Interviewer: The target is 2-amino-4-hydroxy-6-hydroxymethyldihydropteridine pyrophosphokinase from Cytophagales.

Target sequence: MTGIYLLLGTNLGNKTKNLEKVIELLVANRVAIRRESSIYETAAWGIEDQPSFLNQVIEIETSRTPEKLLELLQQIESNMGRVKKIKWGERLIDIDILYFGDTIVDQEKLKIPHPEIQNRRFTLEPMVEIIPELVHPVLSLSQSEMLRACEDKLEVKHYEPVI

Starting minibinder: MPLTEAEIAALRALLEKAADDFPEFREQALELIVELDRTGDADALEAAFDERMGPHAGDRHADAIGRSMDALLEKVRSR

Here is the predicted structure of the unmutated complex.
């Protein structure tokens, strides 16, 4: 199955290594990587001094069902770091399923397409980079159209790692 | 715990910024401003915040709002 898009996000630890490690673990679990967006950076929002986020979209191919893919992604998240049990917690890495082809899933624990795609510039910018014409199966808008309509004010910029 | 006018202003400013910056949480933020103005009380505001935003814990934007709210309330309680 192709046309599966994941959002990778991280704001703790060695952020670029975290993104690389997710890809490494996916490949180790027989998930093919078809495309990788550039890495995008957003400032942390709020009054606290927090590290910026790095975000990347990847297109994958797998024979797994949506539910089995979610299980694998949760295992990868758990293996990469401890889940902090605080009310407004942080994780080392977040992995979200954005799209699974044209499939629509609406379960308590799994929603595909991801319900916030149209509201998040850090998701839409990398999506527009790699597949601007992809139409959201529920909203009937392309990634480009959603980015133009997006009200998210958080600045998103290309991340260029410097040695 | 009753809030001072300065503390109410800071909390309102945070909620107004959240409403402006995160359209998906605008309704919750505006409702919380109403509760803030009605009660002027840190414990009441925190309870209302937990009720309205708690279901969204884990969401990147909800967590950012929540951490900023907790930071301001901590300052109130430490005076």
């Amino acid at each position: 199955m192709t046309g599966i898009y994941l959002l990778l996000g991280t704001n703790l630890g060695n952020k670029t290594k975290n993104l690389e490690k997710v890809i490494e673990l996916l490949v180790a679990n027989r998930v093919a990587i078809r495309r990788e967006s550039s890495i995008y950076e957003t400032a942390a929002w709020g009054i606290e001094d927090q590290p910026s986020f790095l975000n990347q979209v990847i297109e994958i191919e797998t024979s797994r069902t949506p539910e089995k893919l979610l299980e694998l992604l949760q295992q990868i998240e758990s293996n990469m770091g401890r889940v902090k049990k605080i009310k407004w917690g942080e994780r080392l890495i977040d992995i979200d399923i954005l799209y699974f082809g044209d499939t629509i899933v609406d379960q308590e624990k799994l929603k595909i397409p991801h319900p916030e795609i149209q509201n998040r510039r850090f998701t839409l910018e990398p999506m527009v980079e790699i597949i601007p014409e992809l139409v959201h199966p529920v909203l009937s808008l392309s990634q480009s159209e959603m980015l133009r309509a997006c009200e998210d004010k958080l600045e998103v910029k290309h991340y260029e790692p410097v040695i | 715990m009753p809030l001072t006018e300065a503390e109410i202003a800071a909390l309102r400013a945070l909620l107004e910024k959240a409403a402006d910056d995160f359209p998906e949480f605008r309704e919750q933020a505006l409702e919380l401003i109403v509760e803030l103005d009605r009660t002027g009380d840190a414990d009441a505001l925190e309870a209302a915040f937990d009720e309205r935003m708690g279901p969204h814990a884990g969401d990147r934007h909800a967590d950012a709002i929540g951490r900023s709210m907790d930071a301001l309330l901590e300052k109130v309680r430490s005076r």

Designer: All structures and binding effects discussed here are computed predictions, not measurements.

Interviewer: Binder I65 rests against target W45, and A71 against target E48. Is I65S/A71M a downgrade?

Designer: Yes, a large predicted downgrade, so we keep the starting design. No reliable pose emerges. Serine may remove hydrophobic cover from the tryptophan, though methionine could also contribute.

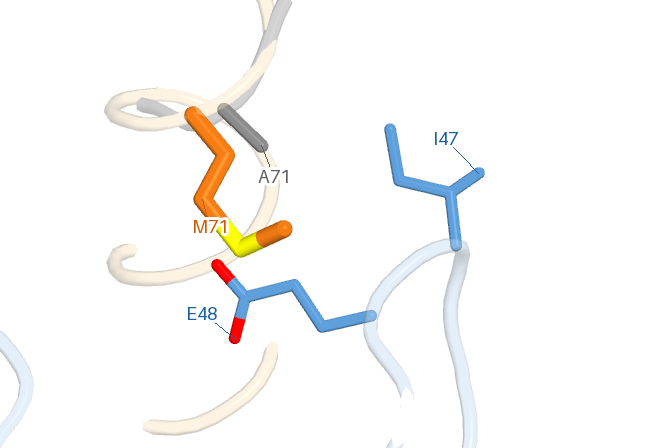
A71M overlaid on the earlier pose near target I47 and E48, with the old side chain gray, the new orange and target residues blue. Here and below, any dashes link polar atoms that lie close in one sampled model; a bond that most other predictions lack is treated as absent in the text.

Interviewer: Binder G66 grazes target W88, while R67 bonds with target Q50, E90 and the W88 backbone. Would G66Y/R67H lose grip?

Designer: No, predicted grip is about the same, and neither replacement is kept. Tyrosine packs against target W88, perhaps offsetting the salt bridge to E90 that histidine gives up.

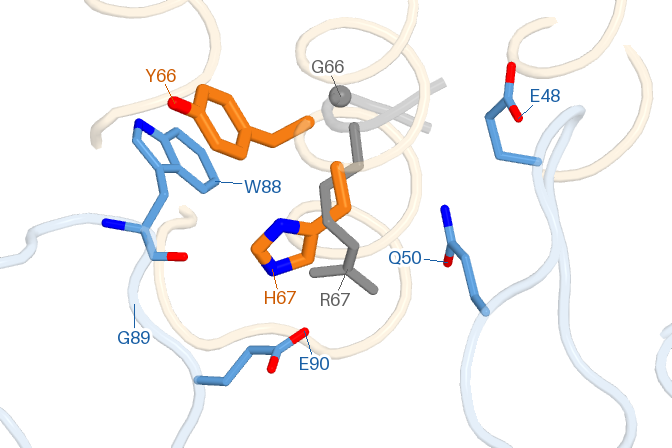
G66Y/R67H beside target Q50, W88 and E90.

Interviewer: Binder F22 contacts target W45, and A62 brushes target W88. Should F22R/A62L improve things?

Designer: No, expect a decline. The binder cannot be placed confidently; possibly arginine's charge suits that hydrophobic spot poorly.

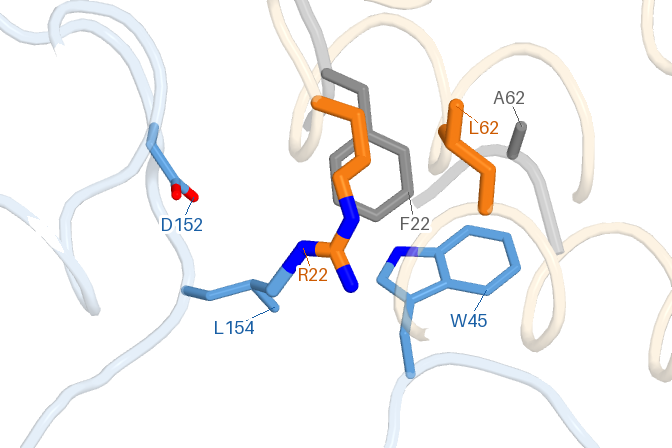
F22R/A62L with target W45, D152 and L154.

Interviewer: Binder D50 forms a salt bridge with target K87, and M53 lies against target W88. Is D50E/M53F a step down?

Designer: No, a predicted lateral move, which is not carried forward. Both interactions survive, probably because the side chains remain acidic and hydrophobic, respectively.

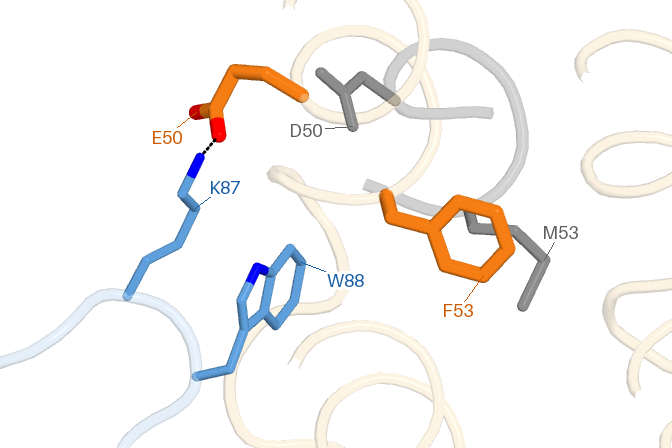
D50E/M53F beside target K87 and W88.

Interviewer: Binder D21 hydrogen-bonds to target W45, and L72 covers target I47. Would D21Q/L72E loosen the hold?

Designer: Yes, the modelled hold loosens. There is no dependable pose to inspect, but a charge beside isoleucine is a plausible cost.

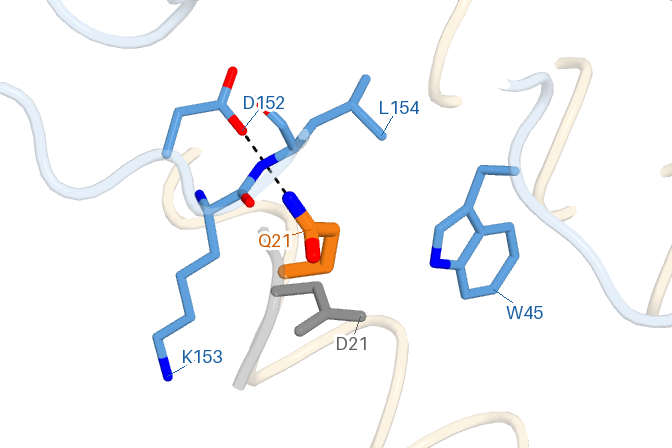
D21Q near target W45, D152 and K153.

Interviewer: Binder A18 touches target W45, and D63 touches target W88. Can we expect a gain from A18V/D63Q?

Designer: No, expect a decline. The pose is uncertain, so crowding by the branched valine is only a guess.

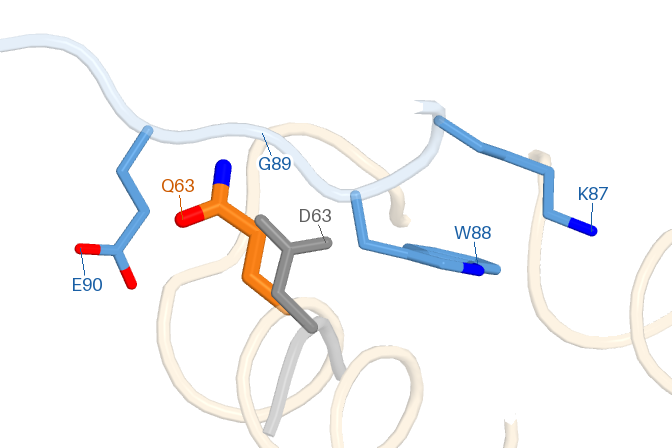
D63Q near target K87, W88 and E90.

Interviewer: Binder K17 lies along target W45. Binder D59 pairs with target R120 but sits near the like-charged E116. Is K17R/D59N a downgrade?

Designer: Yes, a predicted downgrade, with no trustworthy pose. Losing the salt bridge may outweigh any relief from repulsion.

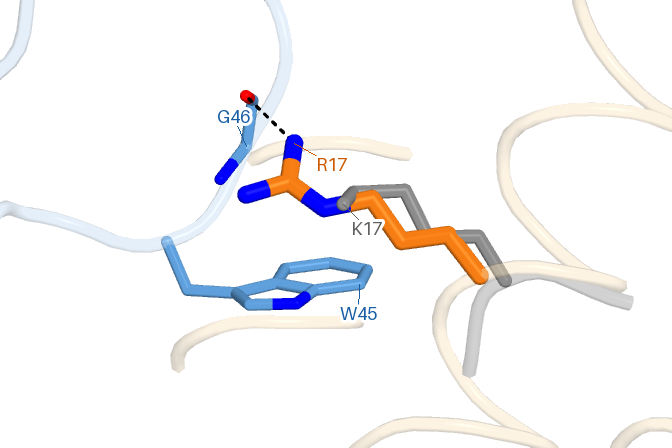
K17R beside target W45 and G46.

Interviewer: Binder P23 hardly reaches target E151, while R67 engages target Q50, W88 and E90. Would P23V/R67K lose grip?

Designer: No, predicted grip tightens, making this the best design so far. Valine meets target N119, while lysine keeps Q50 and E90 but lets go of W88. Added loop packing with the salt bridge preserved may explain it.

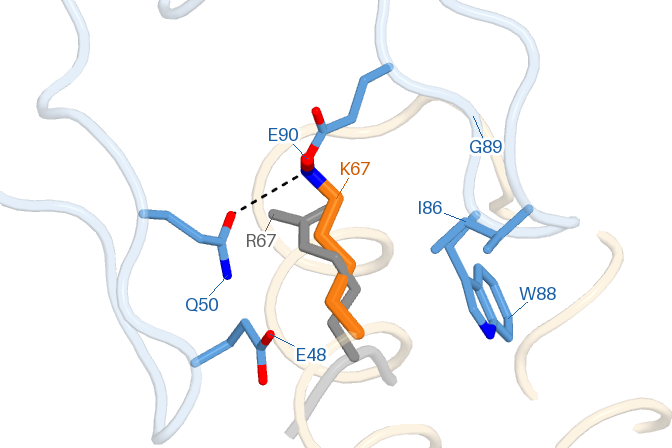
R67K among target Q50, W88 and E90.

Interviewer: Binder F22 now contacts target W45 and L154. Binder R60 hydrogen-bonds to target T42 and N55 and leans on F53 and F122. Should F22I/R60Q help?

Designer: Yes, a large improvement is expected, and both replacements are kept. That packing and the N55 bond persist, while binder D21 gains a backbone bond with target K153, and binder H61 a hydrogen bond to target D152. Smaller side chains may let the binder settle closer.

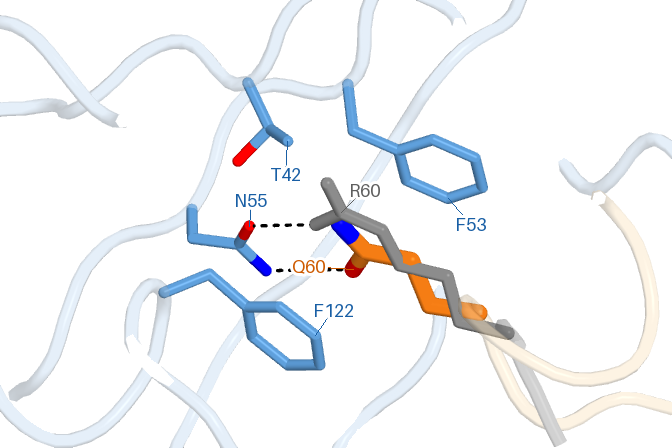
R60Q among target T42, F53, N55 and F122.

Interviewer: Binder Q60 meets target F53, N55 and F122, and H61 meets target R120, F122 and D152. Is Q60V/H61Y a step down?

Designer: Yes, a steep one in the predictions, leaving no credible pose. Valine cannot make glutamine's hydrogen bond, and tyrosine may be too bulky.

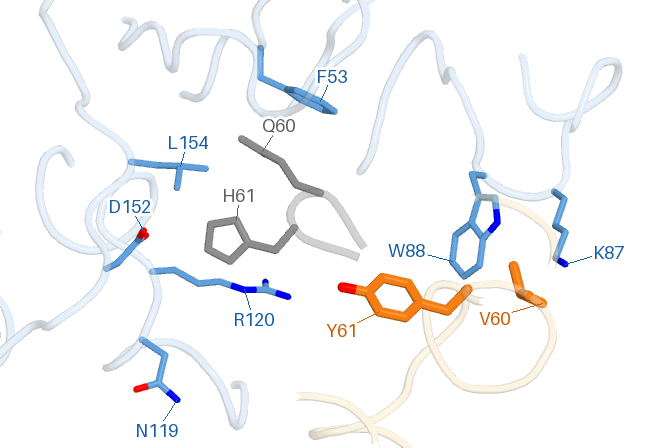
Q60V/H61Y overlaid on the earlier pose near target F53, R120 and D152.

Interviewer: Binder M53 rests on target W88, and H61 bonds to target D152. Would M53W/H61E weaken the hold?

Designer: Yes, the computed hold loosens greatly. Tryptophan retains the W88 contact. Glutamate pairs with target R120 but sits near the acidic D152, so repulsion probably replaces a hydrogen bond.

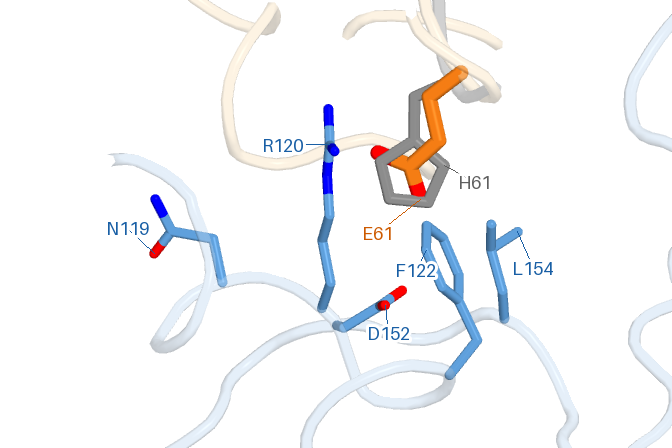
H61E among target R120, F122 and D152.

Interviewer: Binder Q60 contacts target F53, N55 and F122, and K67 contacts target Q50, W88 and E90. Should Q60R/K67R improve the binder?

Designer: No, expect a large decline. The arginines keep most local contacts, but binder D21 loses its backbone bond to target K153, and binder I22 leaves target L154. Their bulk may disturb the wider fit.

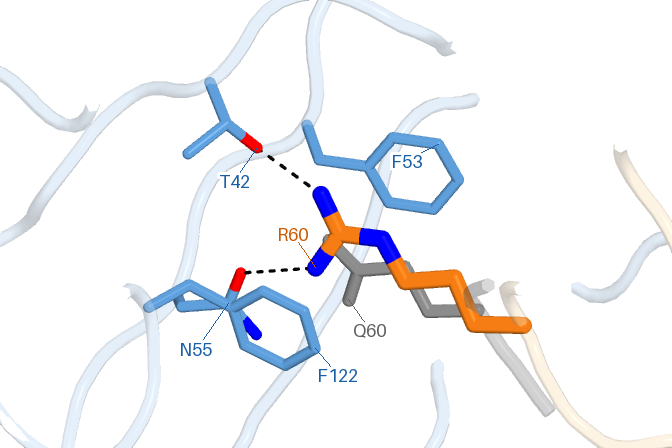
Q60R among target T42, F53, N55 and F122.

Interviewer: Binder D63 sits against target W88, which binder D70 only skims. Is D63M/D70E a downgrade?

Designer: No, a predicted upgrade, and it becomes the best design so far. Methionine reaches target F53, G89 and E90, while glutamate takes up packing against W88. Longer reach likely helps, though this round cannot separate the two.

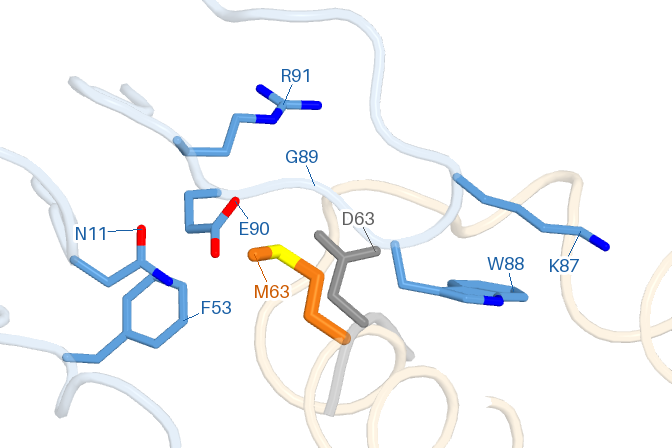
D63M among target F53, W88, G89 and E90.

Interviewer: Binder I22 nestles against target W45 and L154, and F49 against target W88. Would I22A/F49L lose grip?

Designer: Yes, predicted grip loosens sharply. Leucine still meets target W88, but alanine leaves W45 and scarcely reaches L154, probably opening a hydrophobic gap.

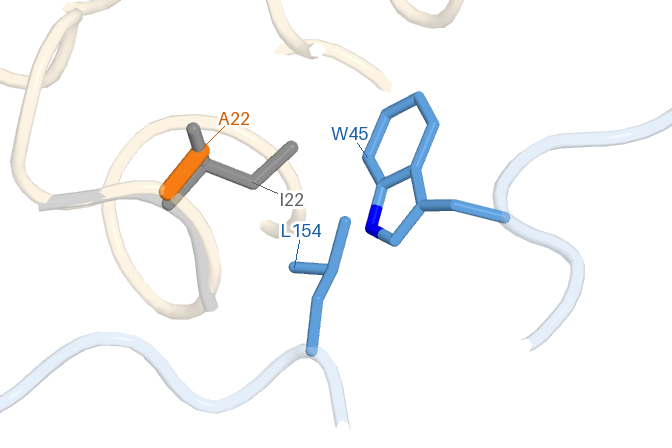
I22A beside target W45 and L154.

Interviewer: Binder D50 pairs with target K87, and G58 just brushes target R91. Should D50P/G58N bring a gain?

Designer: No, expect a decline. The salt bridge goes, asparagine finds no stable partner, and binder M53 and A57 leave target W88. Proline may distort its helix.

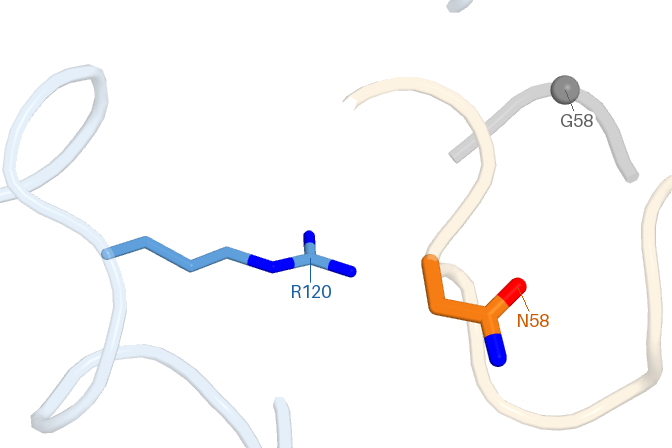
G58N near target R120, with the old binder overlaid on the new pose.

Interviewer: Binder I22 contacts target W45 and L154, and S68 hydrogen-bonds to the backbone of target I47. Is I22V/S68V a downgrade?

Designer: Yes, a predicted downgrade. Binder V22 hardly reaches its partners, and V68 trades the hydrogen bond for packing against target W45, G46 and I47. Binder L72 also loses target I47. The new packing apparently fails to compensate.

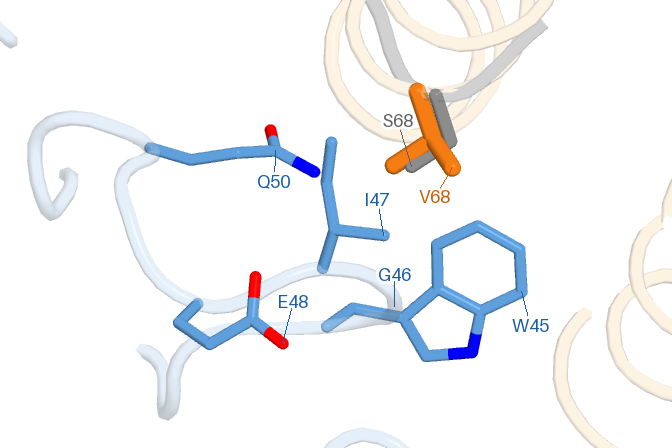
S68V beside target W45, G46 and I47.

Interviewer: Binder D21 bonds to target W45 and K153. Binder Q60 bonds to target T42 and N55, resting on F53 and F122. Would D21E/Q60W loosen the hold?

Designer: Yes, the modelled hold is far weaker. Glutamate keeps both bonds. Tryptophan spreads onto target G9, T10, N11, R91 and D94 but forfeits glutamine's bonds, and binder M63 loses target F53. The ring probably overfills the site.

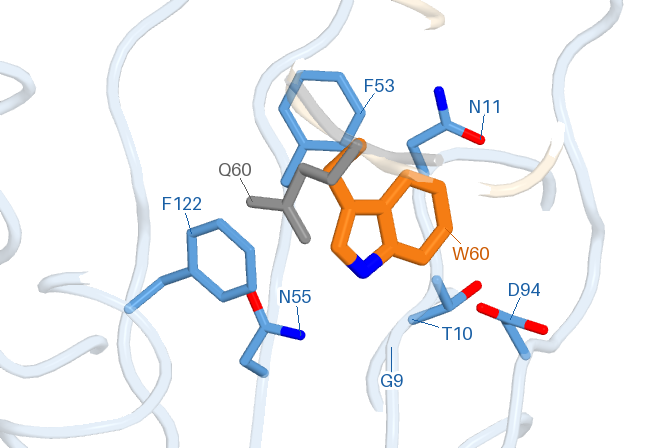
Q60W among target N11, F53, N55, D94 and F122.

Interviewer: Which design comes out best overall?

Designer: The one carrying F22I/P23V/R60Q/D63M/R67K/D70E, predicted to be far better than the start, with a confidently modelled interface.

Final sequence: MPLTEAEIAALRALLEKAADDIVEFREQALELIVELDRTGDADALEAAFDERMGPHAGDQHAMAIGKSMEALLEKVRSR

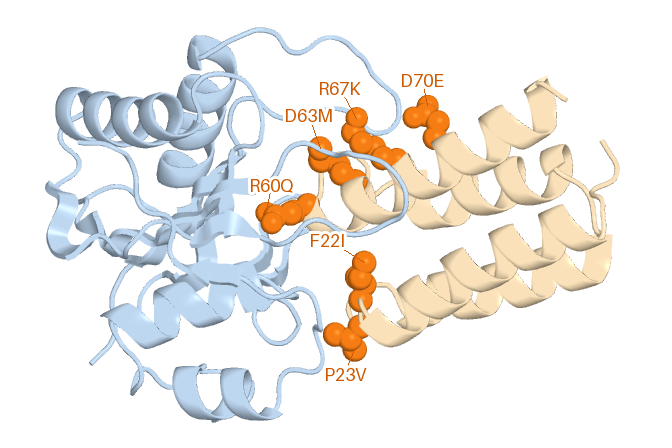
The final complex, with the target pale blue, the binder pale orange and side chains that differ from the start as orange spheres.

Interviewer: What does this target want from a binder?

Designer: Replacements come in pairs, so each preference is an inference. The predictions favor covering two target tryptophans: W45 with binder L14, A18, I22 and I65, and W88 with binder F49, M53 and E70. Binder position 22 seems to need a hydrophobic side chain larger than valine, with V23 adding packing next door.

Around target F53 and F122, they favor moderately sized hydrogen bonders, binder Q60 and H61, beside the flexible, nonpolar M63. Binder D21 and S68 supply further hydrogen bonds. Charges should be complementary: binder acids at 50 and 59 for target K87 and R120, and binder K67 for target E90.

They disfavor arginine or tryptophan at binder position 60, an acid facing target D152, polar side chains replacing hydrophobic contacts, and proline within an interface helix.